Scientist: The target is Resolvase, N terminal domain protein, from Lysobacter.
Target sequence: MDPFIIPPTDPREPLRIAMYCQTLWADTDFIGYQKTVITDTLRRCADVPPVLSTYIDNGYCANTQIRPDFQRLLLDVAARKIDVIAVCDWGRLATTDADMGQLLRFFYQHDTLVIECKTTPARLVLLAA
Starting binder, 63 residues: MKEEVLKAEKKYYSFLKRFIKSFNFNEEIIIVTDDPEVFRLLSDFLQKYFGISKKNIKFKVLR

Predicted complex (target, then binder):
Amino acid sequence: MDPFIIPPTDPREPLRIAMYCQTLWADTDFIGYQKTVITDTLRRCADVPPVLSTYIDNGYCANTQIRPDFQRLLLDVAARKIDVIAVCDWGRLATTDADMGQLLRFFYQHDTLVIECKTTPARLVLLAA
Amino acid sequence: MKEEVLKAEKKYYSFLKRFIKSFNFNEEIIIVTDDPEVFRLLSDFLQKYFGISKKNIKFKVLR
Repeated sequence: MDPFIIPPTDPREPLRIAMYCQTLWADTDFIGYQKTVITDTLRRCADVPPVLSTYIDNGYCANTQIRPDFQRLLLDVAARKIDVIAVCDWGRLATTDADMGQLLRFFYQHDTLVIECKTTPARLVLLAA
Repeated sequence: MKEEVLKAEKKYYSFLKRFIKSFNFNEEIIIVTDDPEVFRLLSDFLQKYFGISKKNIKFKVLR
């Protein structure tokens, strides 16, 4: 049997989506903007309403390990509780290509995808390494 | 056939099947790799098994 043959349709399951919002300087309005961009994208794209969990680091540098909700998100990814991470853009997660590569490998290991929502259409990011 | 491409295809086949059941497939896909041949092979796979137009598939290299 070719493992790439799509099996018969199963009942649709909601995706477990982590909405991650981050600002360098404390800014509740910018956090609200990020939430709106993400939720508008999910409303436009999702056929089945997702199970949405929210992670917010208001006023924390994206280039440091000291981001409380980002740490909580990574633990939940490691526990395989998250299917998709939704952000406005990758700059919320990582500020260098080295850090982005490390995160992509970690997410790949734990069957977690990233969607960037700032653009229309949104961008699904796949690592092929 | 490159082994790393086969591993990625097998892994993404299972996950994308679940993802596509929940999402309208008008999204853009960014493939992150440092090898244009890996990009081409995975793009062909996505088109063949999920019907994703190659115009919606982009290549990104991390430096």
All structures and binding effects discussed here are computed predictions, not measurements. The first variant is Glu4→Lys/Phe25→Lys. In the baseline, helix residue Glu4 touches the target's Ala129, while loop residue Phe25 has no lasting target contact. How does it fare?

Colleague: It is predicted to be deleterious, so the baseline stays. Lys4 still touches Ala129, and the binder's Arg18 even gains contacts with the target's Pro14 and Leu15. The contacts don't explain the loss, and the two mutations aren't separated.

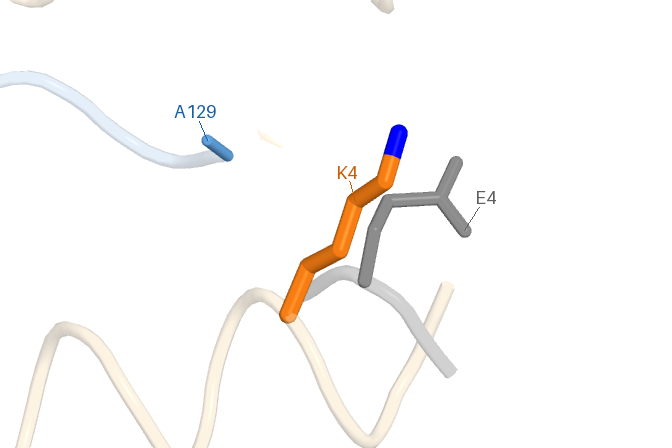
Close-up of Glu4→Lys near the target's Ala129, with the old side chain gray, the new one orange and target residues blue. Throughout, dashed lines are the polar contacts of just the one model drawn; some don't hold up in repeat predictions, and the text doesn't count them.

Scientist: Next is Ser22→Asn/Asn26→Lys. At the end of helix 1, Ser22's side chain hydrogen-bonds to the backbone of target Glu13 and touches Leu15, and its backbone bonds to that of Asp47. Asn26, in the loop, only grazes Pro121.

Colleague: This variant is computed to be neutral, and the baseline is unchanged. Asn22 loses the Glu13 bond but keeps Leu15, adds Val48 and bonds through its backbone to Asp47 and Val48. Lys26 still grazes Pro121. Swapping one small polar residue for another probably changes little overall.

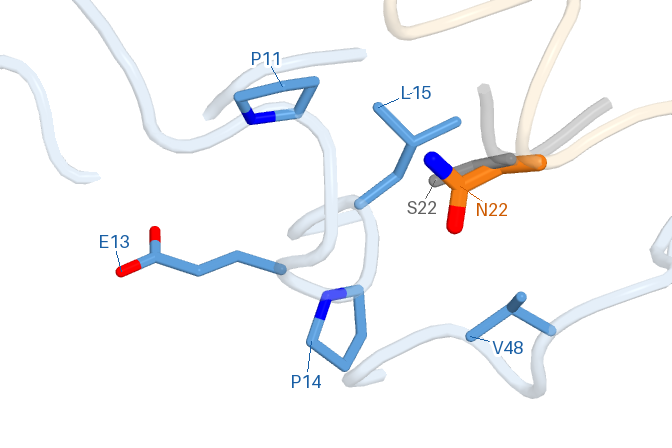
Close-up of Ser22→Asn with the target's Pro11, Glu13, Pro14, Leu15 and Val48.

Scientist: What about Lys21→Ala/Glu27→Tyr/Thr33→Val? Lys21 lies loosely near target Asp10, Pro11 and Val48. Glu27 touches Cys45 and Ala122, with a side-chain hydrogen bond to Ala122's backbone. Thr33, on strand 1, makes a similar bond to Ala128.

Colleague: That one is predicted to be deleterious and is not kept. Ala21 now meets Pro8, Tyr27 keeps only Ala122, and Val33 touches Ala128 without the hydrogen bond. Losing two side-chain hydrogen bonds may be the cause, but the three mutations can't be told apart.

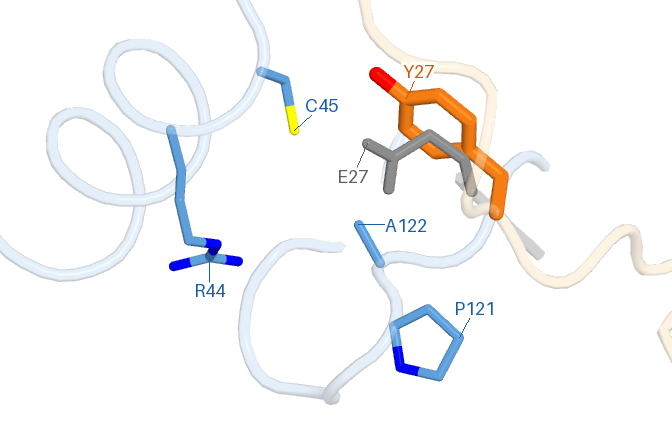
Close-up of Glu27→Tyr with the target's Arg44, Cys45, Pro121 and Ala122.

Scientist: Then Lys10→Arg/Phe45→Tyr, two helix positions where neither original residue holds a steady target contact.

Colleague: No real change: it is computed to be neutral, and the baseline stands. Neither new side chain finds a steady contact. The likely reason is similarity, since one mutation keeps the positive charge and the other keeps an aromatic ring.

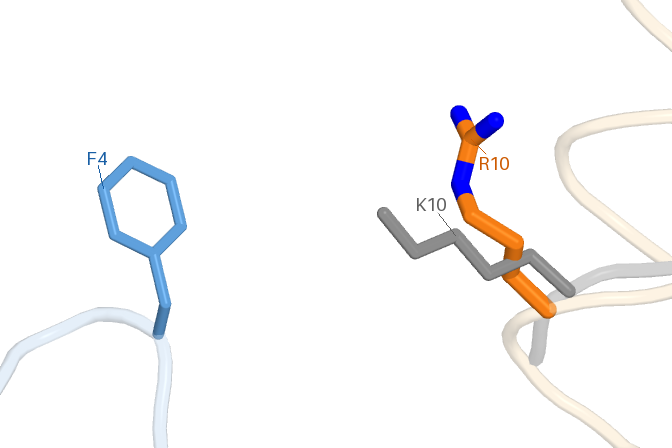
Close-up of Lys10→Arg near the target's Phe4.

Scientist: Asn26→Gln/Arg63→Glu comes next. Asn26 grazes Pro121, and Arg63, at the binder's end, hydrogen-bonds to target Asp97 through its own backbone. Does a negative charge beside an aspartate matter?

Colleague: Apparently not much; the variant is predicted to be neutral and isn't carried forward. Glu63 keeps the bond to Asp97, plausibly because the backbone makes it, and Gln26 still grazes Pro121. Elsewhere, the binder's Tyr13 picks up a hydrogen bond to target Asp2.

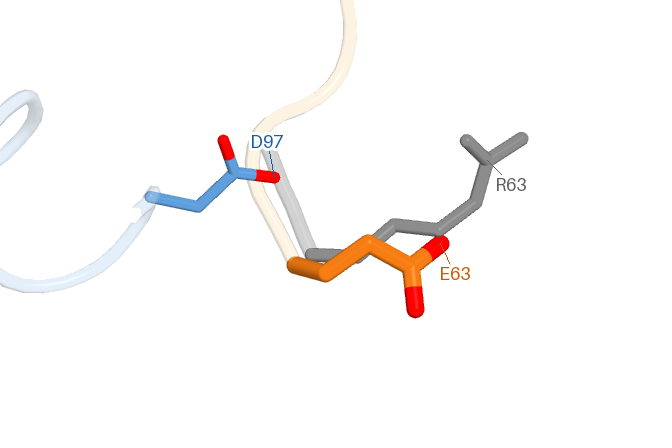
Close-up of Arg63→Glu beside the target's Asp97.

Scientist: Now Tyr13→Ile/Lys21→Gln. Tyr13, on helix 1, touches target Pro3 and Phe4 and hydrogen-bonds to Phe4's backbone. Lys21 has only its loose contacts.

Colleague: It is computed to be neutral, leaving the baseline as it was. Ile13 has no steady contact at all, and Gln21 merely grazes Thr9 and Asp47. Tyr13's contacts with the target's N-terminal segment therefore seem to contribute little to predicted binding.

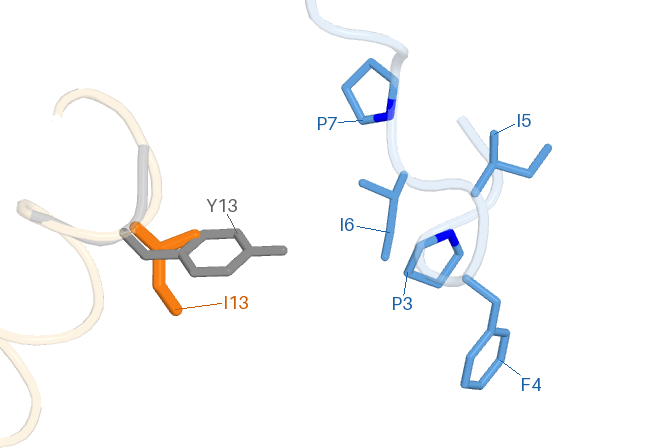
Close-up of Tyr13→Ile with the target's Pro3, Phe4, Ile5, Ile6 and Pro7.

Scientist: And Asn26→His/Ile29→His? Ile29 sits on strand 1 against target Leu124 and Leu126.

Colleague: This variant is predicted to be deleterious, so it is dropped. His29 keeps Leu124 but loses Leu126, and His26 touches nothing steadily. A polar ring is probably a poorer match than isoleucine for two leucines.

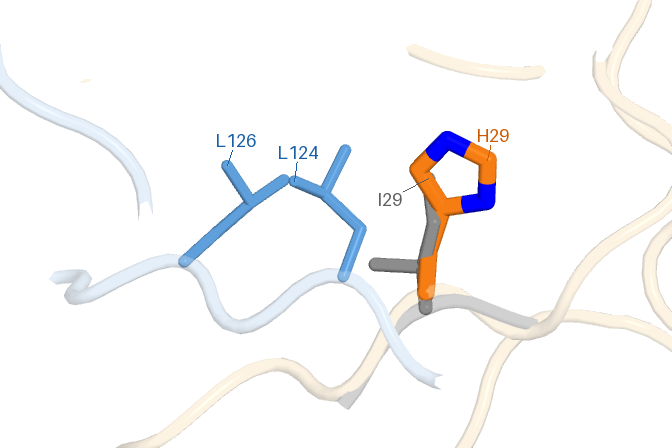
Close-up of Ile29→His with the target's Leu124 and Leu126.

Scientist: Next, Ala8→Gly/Lys11→Asp/Thr33→Trp. Ala8 grazes target Tyr108. Lys11 touches Tyr108, hydrogen-bonds to its backbone and forms a salt bridge with Asp111. Thr33 has its bond to Ala128.

Colleague: It is computed to be strongly unfavorable, and the baseline remains. The modelled complex no longer settles into a reliable arrangement, so new contacts can't be read. Asp11 would put a negative charge near Asp111, a likely contributor, though the other two mutations may share the blame.

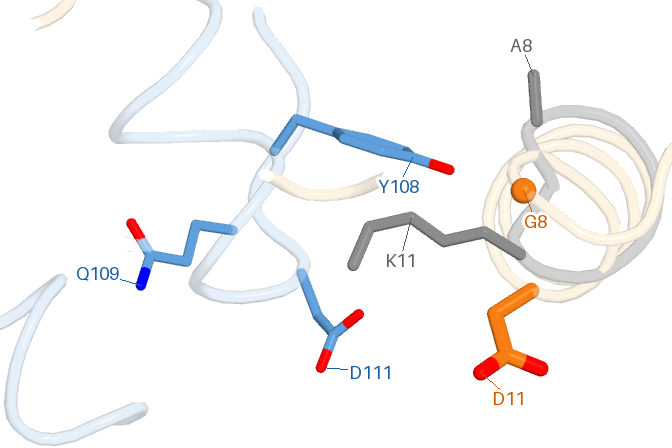
Close-up of Lys11→Asp and Ala8→Gly with the target's Tyr108, Gln109 and Asp111.

Scientist: Leu16→Asn/Asn26→Asp is next. Leu16, on helix 1, makes light contact with target Leu113 and Leu124.

Colleague: Predicted to be deleterious, and not adopted. Asn16 loses its steady target contact, while Asp26 still grazes Pro121. The binder's Tyr12 also loses Tyr108 and its hydrogen bond to Leu127's backbone. Polar asparagine probably suits this leucine-lined spot less well.

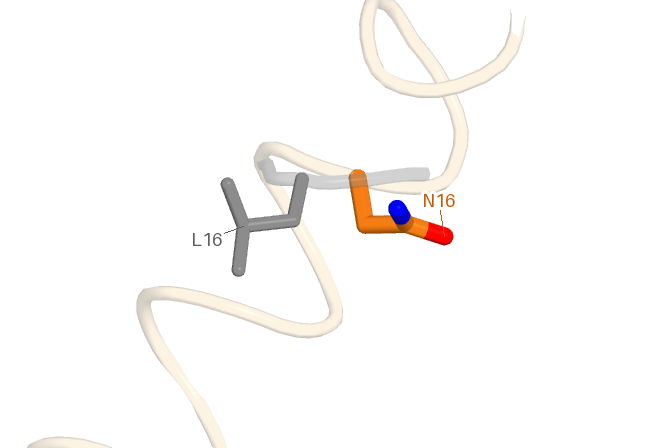
Close-up of Leu16→Asn, the old binder laid onto the new pose, with no target residue close enough to be drawn.

Scientist: Consider Tyr13→Val/Ser22→Leu/Glu27→Ala, which removes the side-chain hydrogen bonds to the backbones of target Phe4, Glu13 and Ala122.

Colleague: Even so, it is computed to be neutral, and the baseline holds. Val13 has no steady contact, Leu22 keeps Leu15 but not the backbone bond to Asp47, and Ala27 only grazes Pro121 and Ala122. Arg18 gains Leu15 and a bond to Pro14's backbone, which may offset the losses.

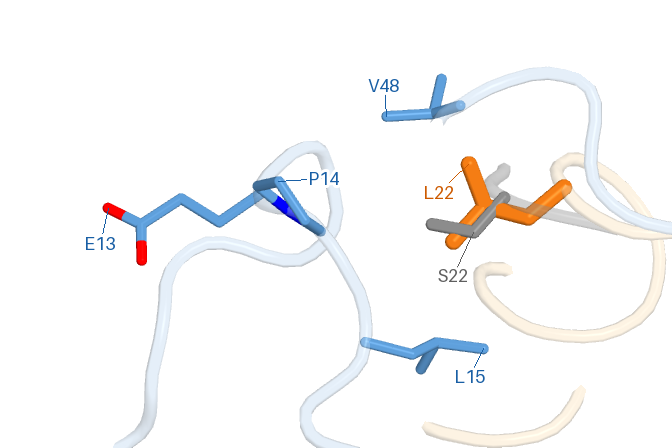
Close-up of Ser22→Leu with the target's Glu13, Pro14, Leu15 and Val48.

Scientist: Tyr13→Pro/Phe45→Leu returns to the residue that touches Pro3 and Phe4. Phe45, on helix 2, has no steady contact.

Colleague: This is predicted to be strongly deleterious, and it is discarded. No dependable arrangement remains to read contacts from. Isoleucine and valine are tolerated at 13, so the likely problem is proline itself, which disrupts helices. Leu45's share is unknown.

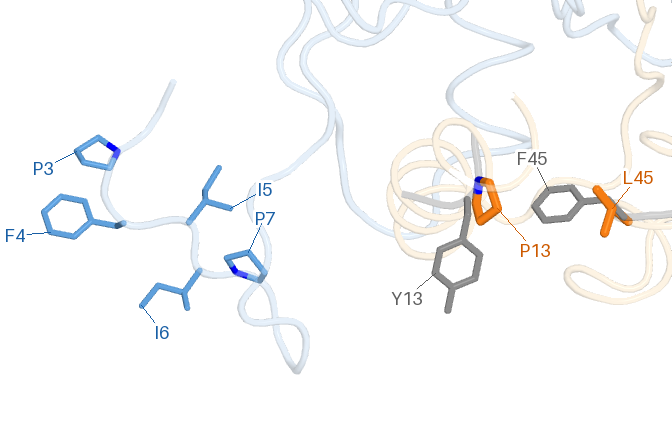
Close-up of Tyr13→Pro and Phe45→Leu with the target's Pro3, Phe4, Ile5, Ile6 and Pro7.

Scientist: Now Lys17→Thr/Arg63→Asn. Lys17, on helix 1, touches target Pro7, and Arg63 has its backbone bond to Asp97.

Colleague: The variant is predicted to be beneficial, so Thr17 and Asn63 both enter the baseline. Thr17 makes no steady contact, Asn63 keeps the backbone bond, and Phe19 loses Leu124. Nothing in these contacts accounts for the gain, and neither mutation can claim it.

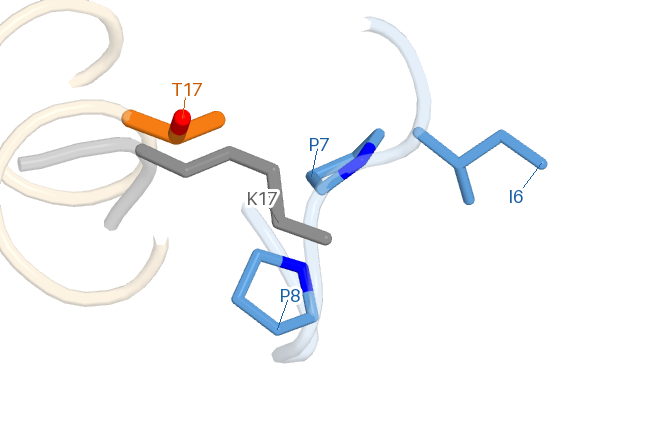
Close-up of Lys17→Thr with the target's Ile6, Pro7 and Pro8.

Scientist: On that baseline, take Tyr12→Val/Thr17→Tyr. Tyr12 touches target Tyr108, Leu113 and Leu126 and hydrogen-bonds to Leu127's backbone. Thr17 is free of contacts.

Colleague: It is computed to be strongly unfavorable; Tyr12 and Thr17 stay. Val12 reaches only Leu126, whereas Tyr17 gains Pro8 and Arg12. The smaller side chain at 12, with no hydrogen bond to offer, is a plausible cause, although Tyr17 isn't ruled out.

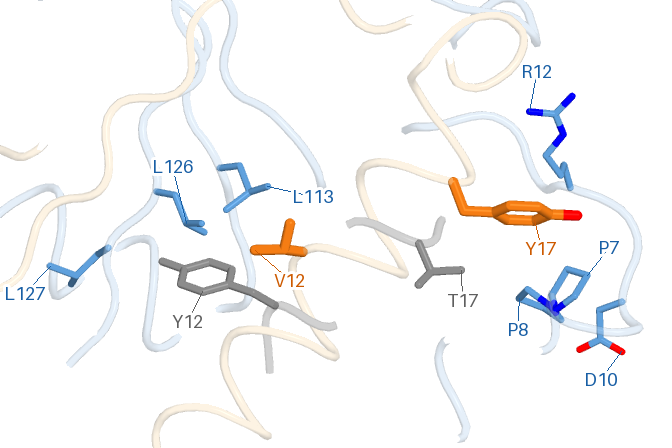
Close-up of Tyr12→Val and Thr17→Tyr with the target's Pro7, Pro8, Asp10, Arg12, Leu113, Leu126 and Leu127.

Scientist: Ser22→Gln/Phe23→Val next. Ser22 touches Leu15 and bonds by backbone to Asp47 and Val48. Phe23, in the loop, fits among target Leu15, Ile17, Leu42, Cys45 and Ala46.

Colleague: The prediction is neutral, and the baseline doesn't move. Gln22 adds side-chain hydrogen bonds to the backbones of Glu13 and Leu15 and touches Pro14 and Val48, while the smaller Val23 retains only Cys45. Gains at 22 may balance losses at 23.

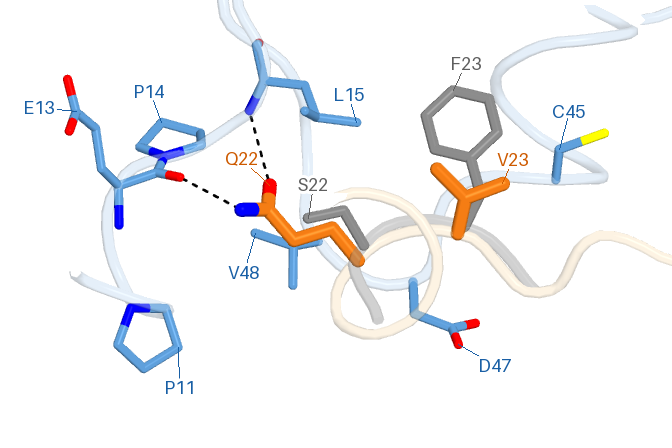
Close-up of Ser22→Gln and Phe23→Val with the target's Pro11, Glu13, Pro14, Leu15, Cys45, Asp47 and Val48.

Scientist: What does Ser14→Tyr/Leu62→Tyr/Asn63→Asp do? Ser14 has no steady contact, Leu62 touches target Asp97 and Met100, and Asn63 bonds to Asp97 through its backbone.

Colleague: It is predicted to be strongly deleterious and goes no further. Tyr14 meets Pro8, and Tyr62 adds Leu104, but Asp63 loses the backbone bond. Tyr13 and Thr33 also lose contacts. The lost bond may matter more than charge, as Glu63 kept it and was neutral, but three mutations are tangled here.

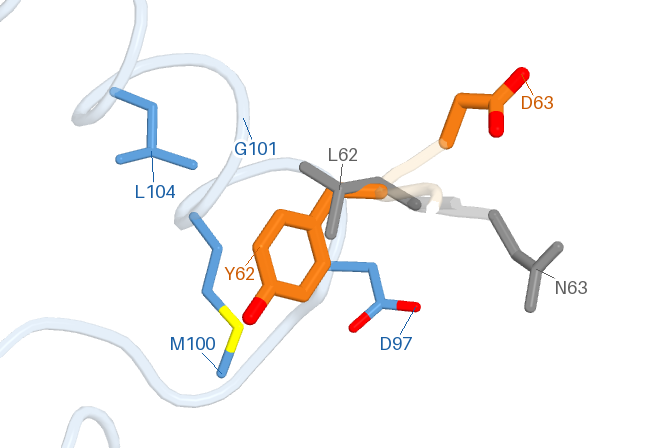
Close-up of Leu62→Tyr and Asn63→Asp with the target's Asp97, Met100, Gly101 and Leu104.

Scientist: Then Arg18→Glu/Glu27→Tyr. Arg18, on helix 1, forms a salt bridge with target Asp83, touches Leu15 and bonds to Pro14's backbone, despite nearby Arg16. Glu27 now has a salt bridge with Arg44 as well as its Ala122 bond.

Colleague: That is computed to be unfavorable, so both originals remain. Glu18 only grazes Thr9 and Asp10, and Tyr27 keeps just Ala122. Both salt bridges are gone. Reversing the charge opposite Asp83 is a likely cause, but the Tyr27 effect isn't isolated.

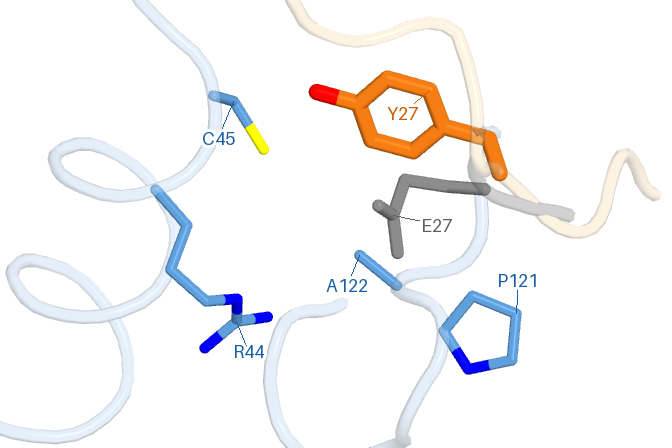
Close-up of Glu27→Tyr with the target's Arg44, Cys45, Pro121 and Ala122.

Scientist: Phe15→His/Phe19→Arg changes two helix 1 aromatics. Phe15 touches target Asp83, Asp111 and Leu113; Phe19 touches Leu15, Val84 and Leu113.

Colleague: Strongly deleterious, according to the prediction, and not kept. The complex again has no trustworthy arrangement. A charged arginine among Leu15, Val84 and Leu113 is probably a poor fit, though His15 could contribute.

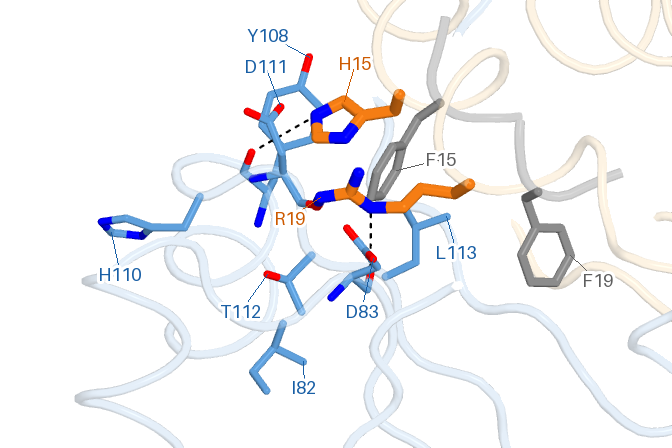
Close-up of Phe19→Arg and Phe15→His with the target's Ile82, Asp83, Tyr108, His110, Asp111, Thr112 and Leu113.

Scientist: Phe15→Met/Glu27→Val revisits Phe15 and the residue that pairs with Arg44.

Colleague: It is computed to be favorable, so Met15 and Val27 join Thr17 and Asn63 in the baseline. Met15 touches Asp111, Thr112 and Leu113; Val27 only grazes Pro121 and Ala122. Ala8 gains Tyr108 and Leu46 gains Leu126, but other contacts disappear. Methionine keeps a nonpolar side chain by Leu113, yet the contacts don't clearly explain the improvement.

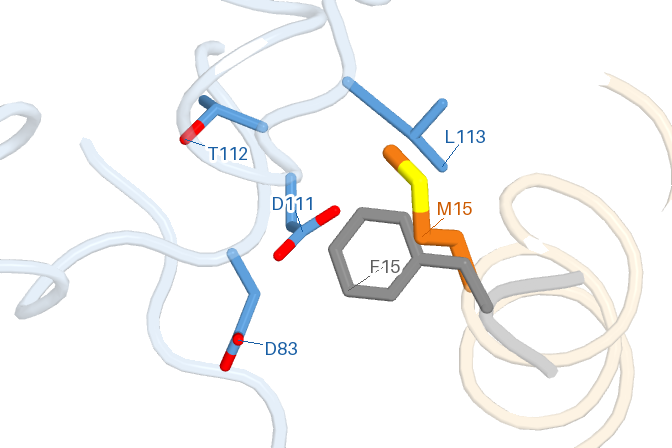
Close-up of Phe15→Met with the target's Asp83, Asp111, Thr112 and Leu113.

Scientist: And Ile20→Phe/Phe23→Met/Lys60→Arg? Ile20 has no steady contact, Phe23 touches target Leu15, Ile17, Leu42 and Cys45, and Lys60, on strand 2, grazes Met100.

Colleague: This variant is predicted to be beneficial, and all three mutations are carried forward. Phe20 grazes Leu124, Met23 keeps most of its nonpolar neighbors and gains Ala46, and Arg60 touches Met100 and forms a salt bridge with Asp97. That opposite-charge pairing may help, but the three effects aren't separated.

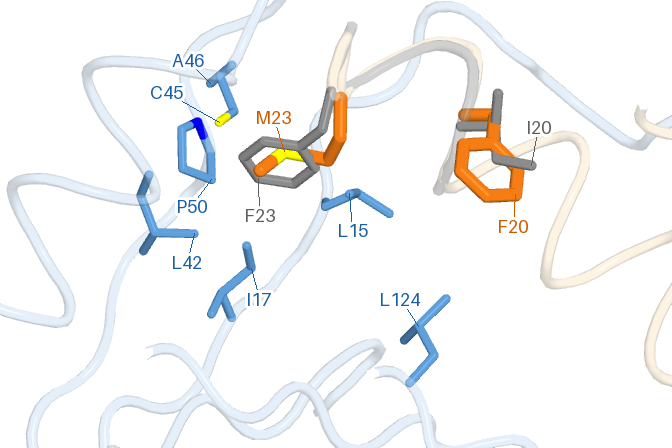
Close-up of Phe23→Met and Ile20→Phe with the target's Leu15, Ile17, Leu42, Cys45, Ala46, Pro50 and Leu124.

Scientist: So which design is the overall best?

Colleague: The last one, predicted to be far better than the start. It carries Phe15→Met, Lys17→Thr, Ile20→Phe, Phe23→Met, Glu27→Val, Lys60→Arg and Arg63→Asn.
Final sequence: MKEEVLKAEKKYYSMLTRFFKSMNFNVEIIIVTDDPEVFRLLSDFLQKYFGISKKNIKFRVLN

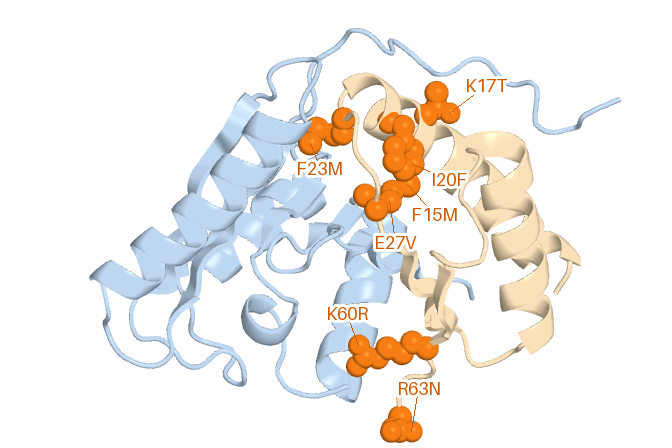
The whole final complex, target pale blue and binder pale orange, with the side chains that differ from the start as orange spheres.

Scientist: What does this target want from a binder?

Colleague: The predictions favor a nonpolar helix 1 face against Leu113, Leu124 and Leu126: Tyr12, Met15, Leu16 and Phe19. Polar or smaller replacements there appear only in unfavorable variants, though always alongside other mutations. Position 23 also favors a nonpolar side chain near Leu15, Leu42 and Cys45; methionine sits in the best design, and valine was part of a neutral variant.

Around that face, positive charges suit the target's acids: Lys11 with Asp111, Arg18 with Asp83 and Arg60 with Asp97. Acidic residues at 11 and 18 are best avoided, with the caveat that neither was tested alone.

Strand 1 pairs backbone to backbone with the target from Ala122 to Ala128 through Glu28, Ile30 and Val32, which no variant changes. Beside them, nonpolar Ile29 looks preferable to histidine, and Thr33 can bond to Ala128's backbone.

Some positions are forgiving. Ser22 accepts asparagine, leucine or glutamine in neutral variants, and Tyr13 accepts isoleucine or valine, but proline in that helix is a risk. At 27, tyrosine appears only in unfavorable variants, while alanine and valine do not. At 63, keeping the backbone bond to Asp97 seems to matter more than the side chain.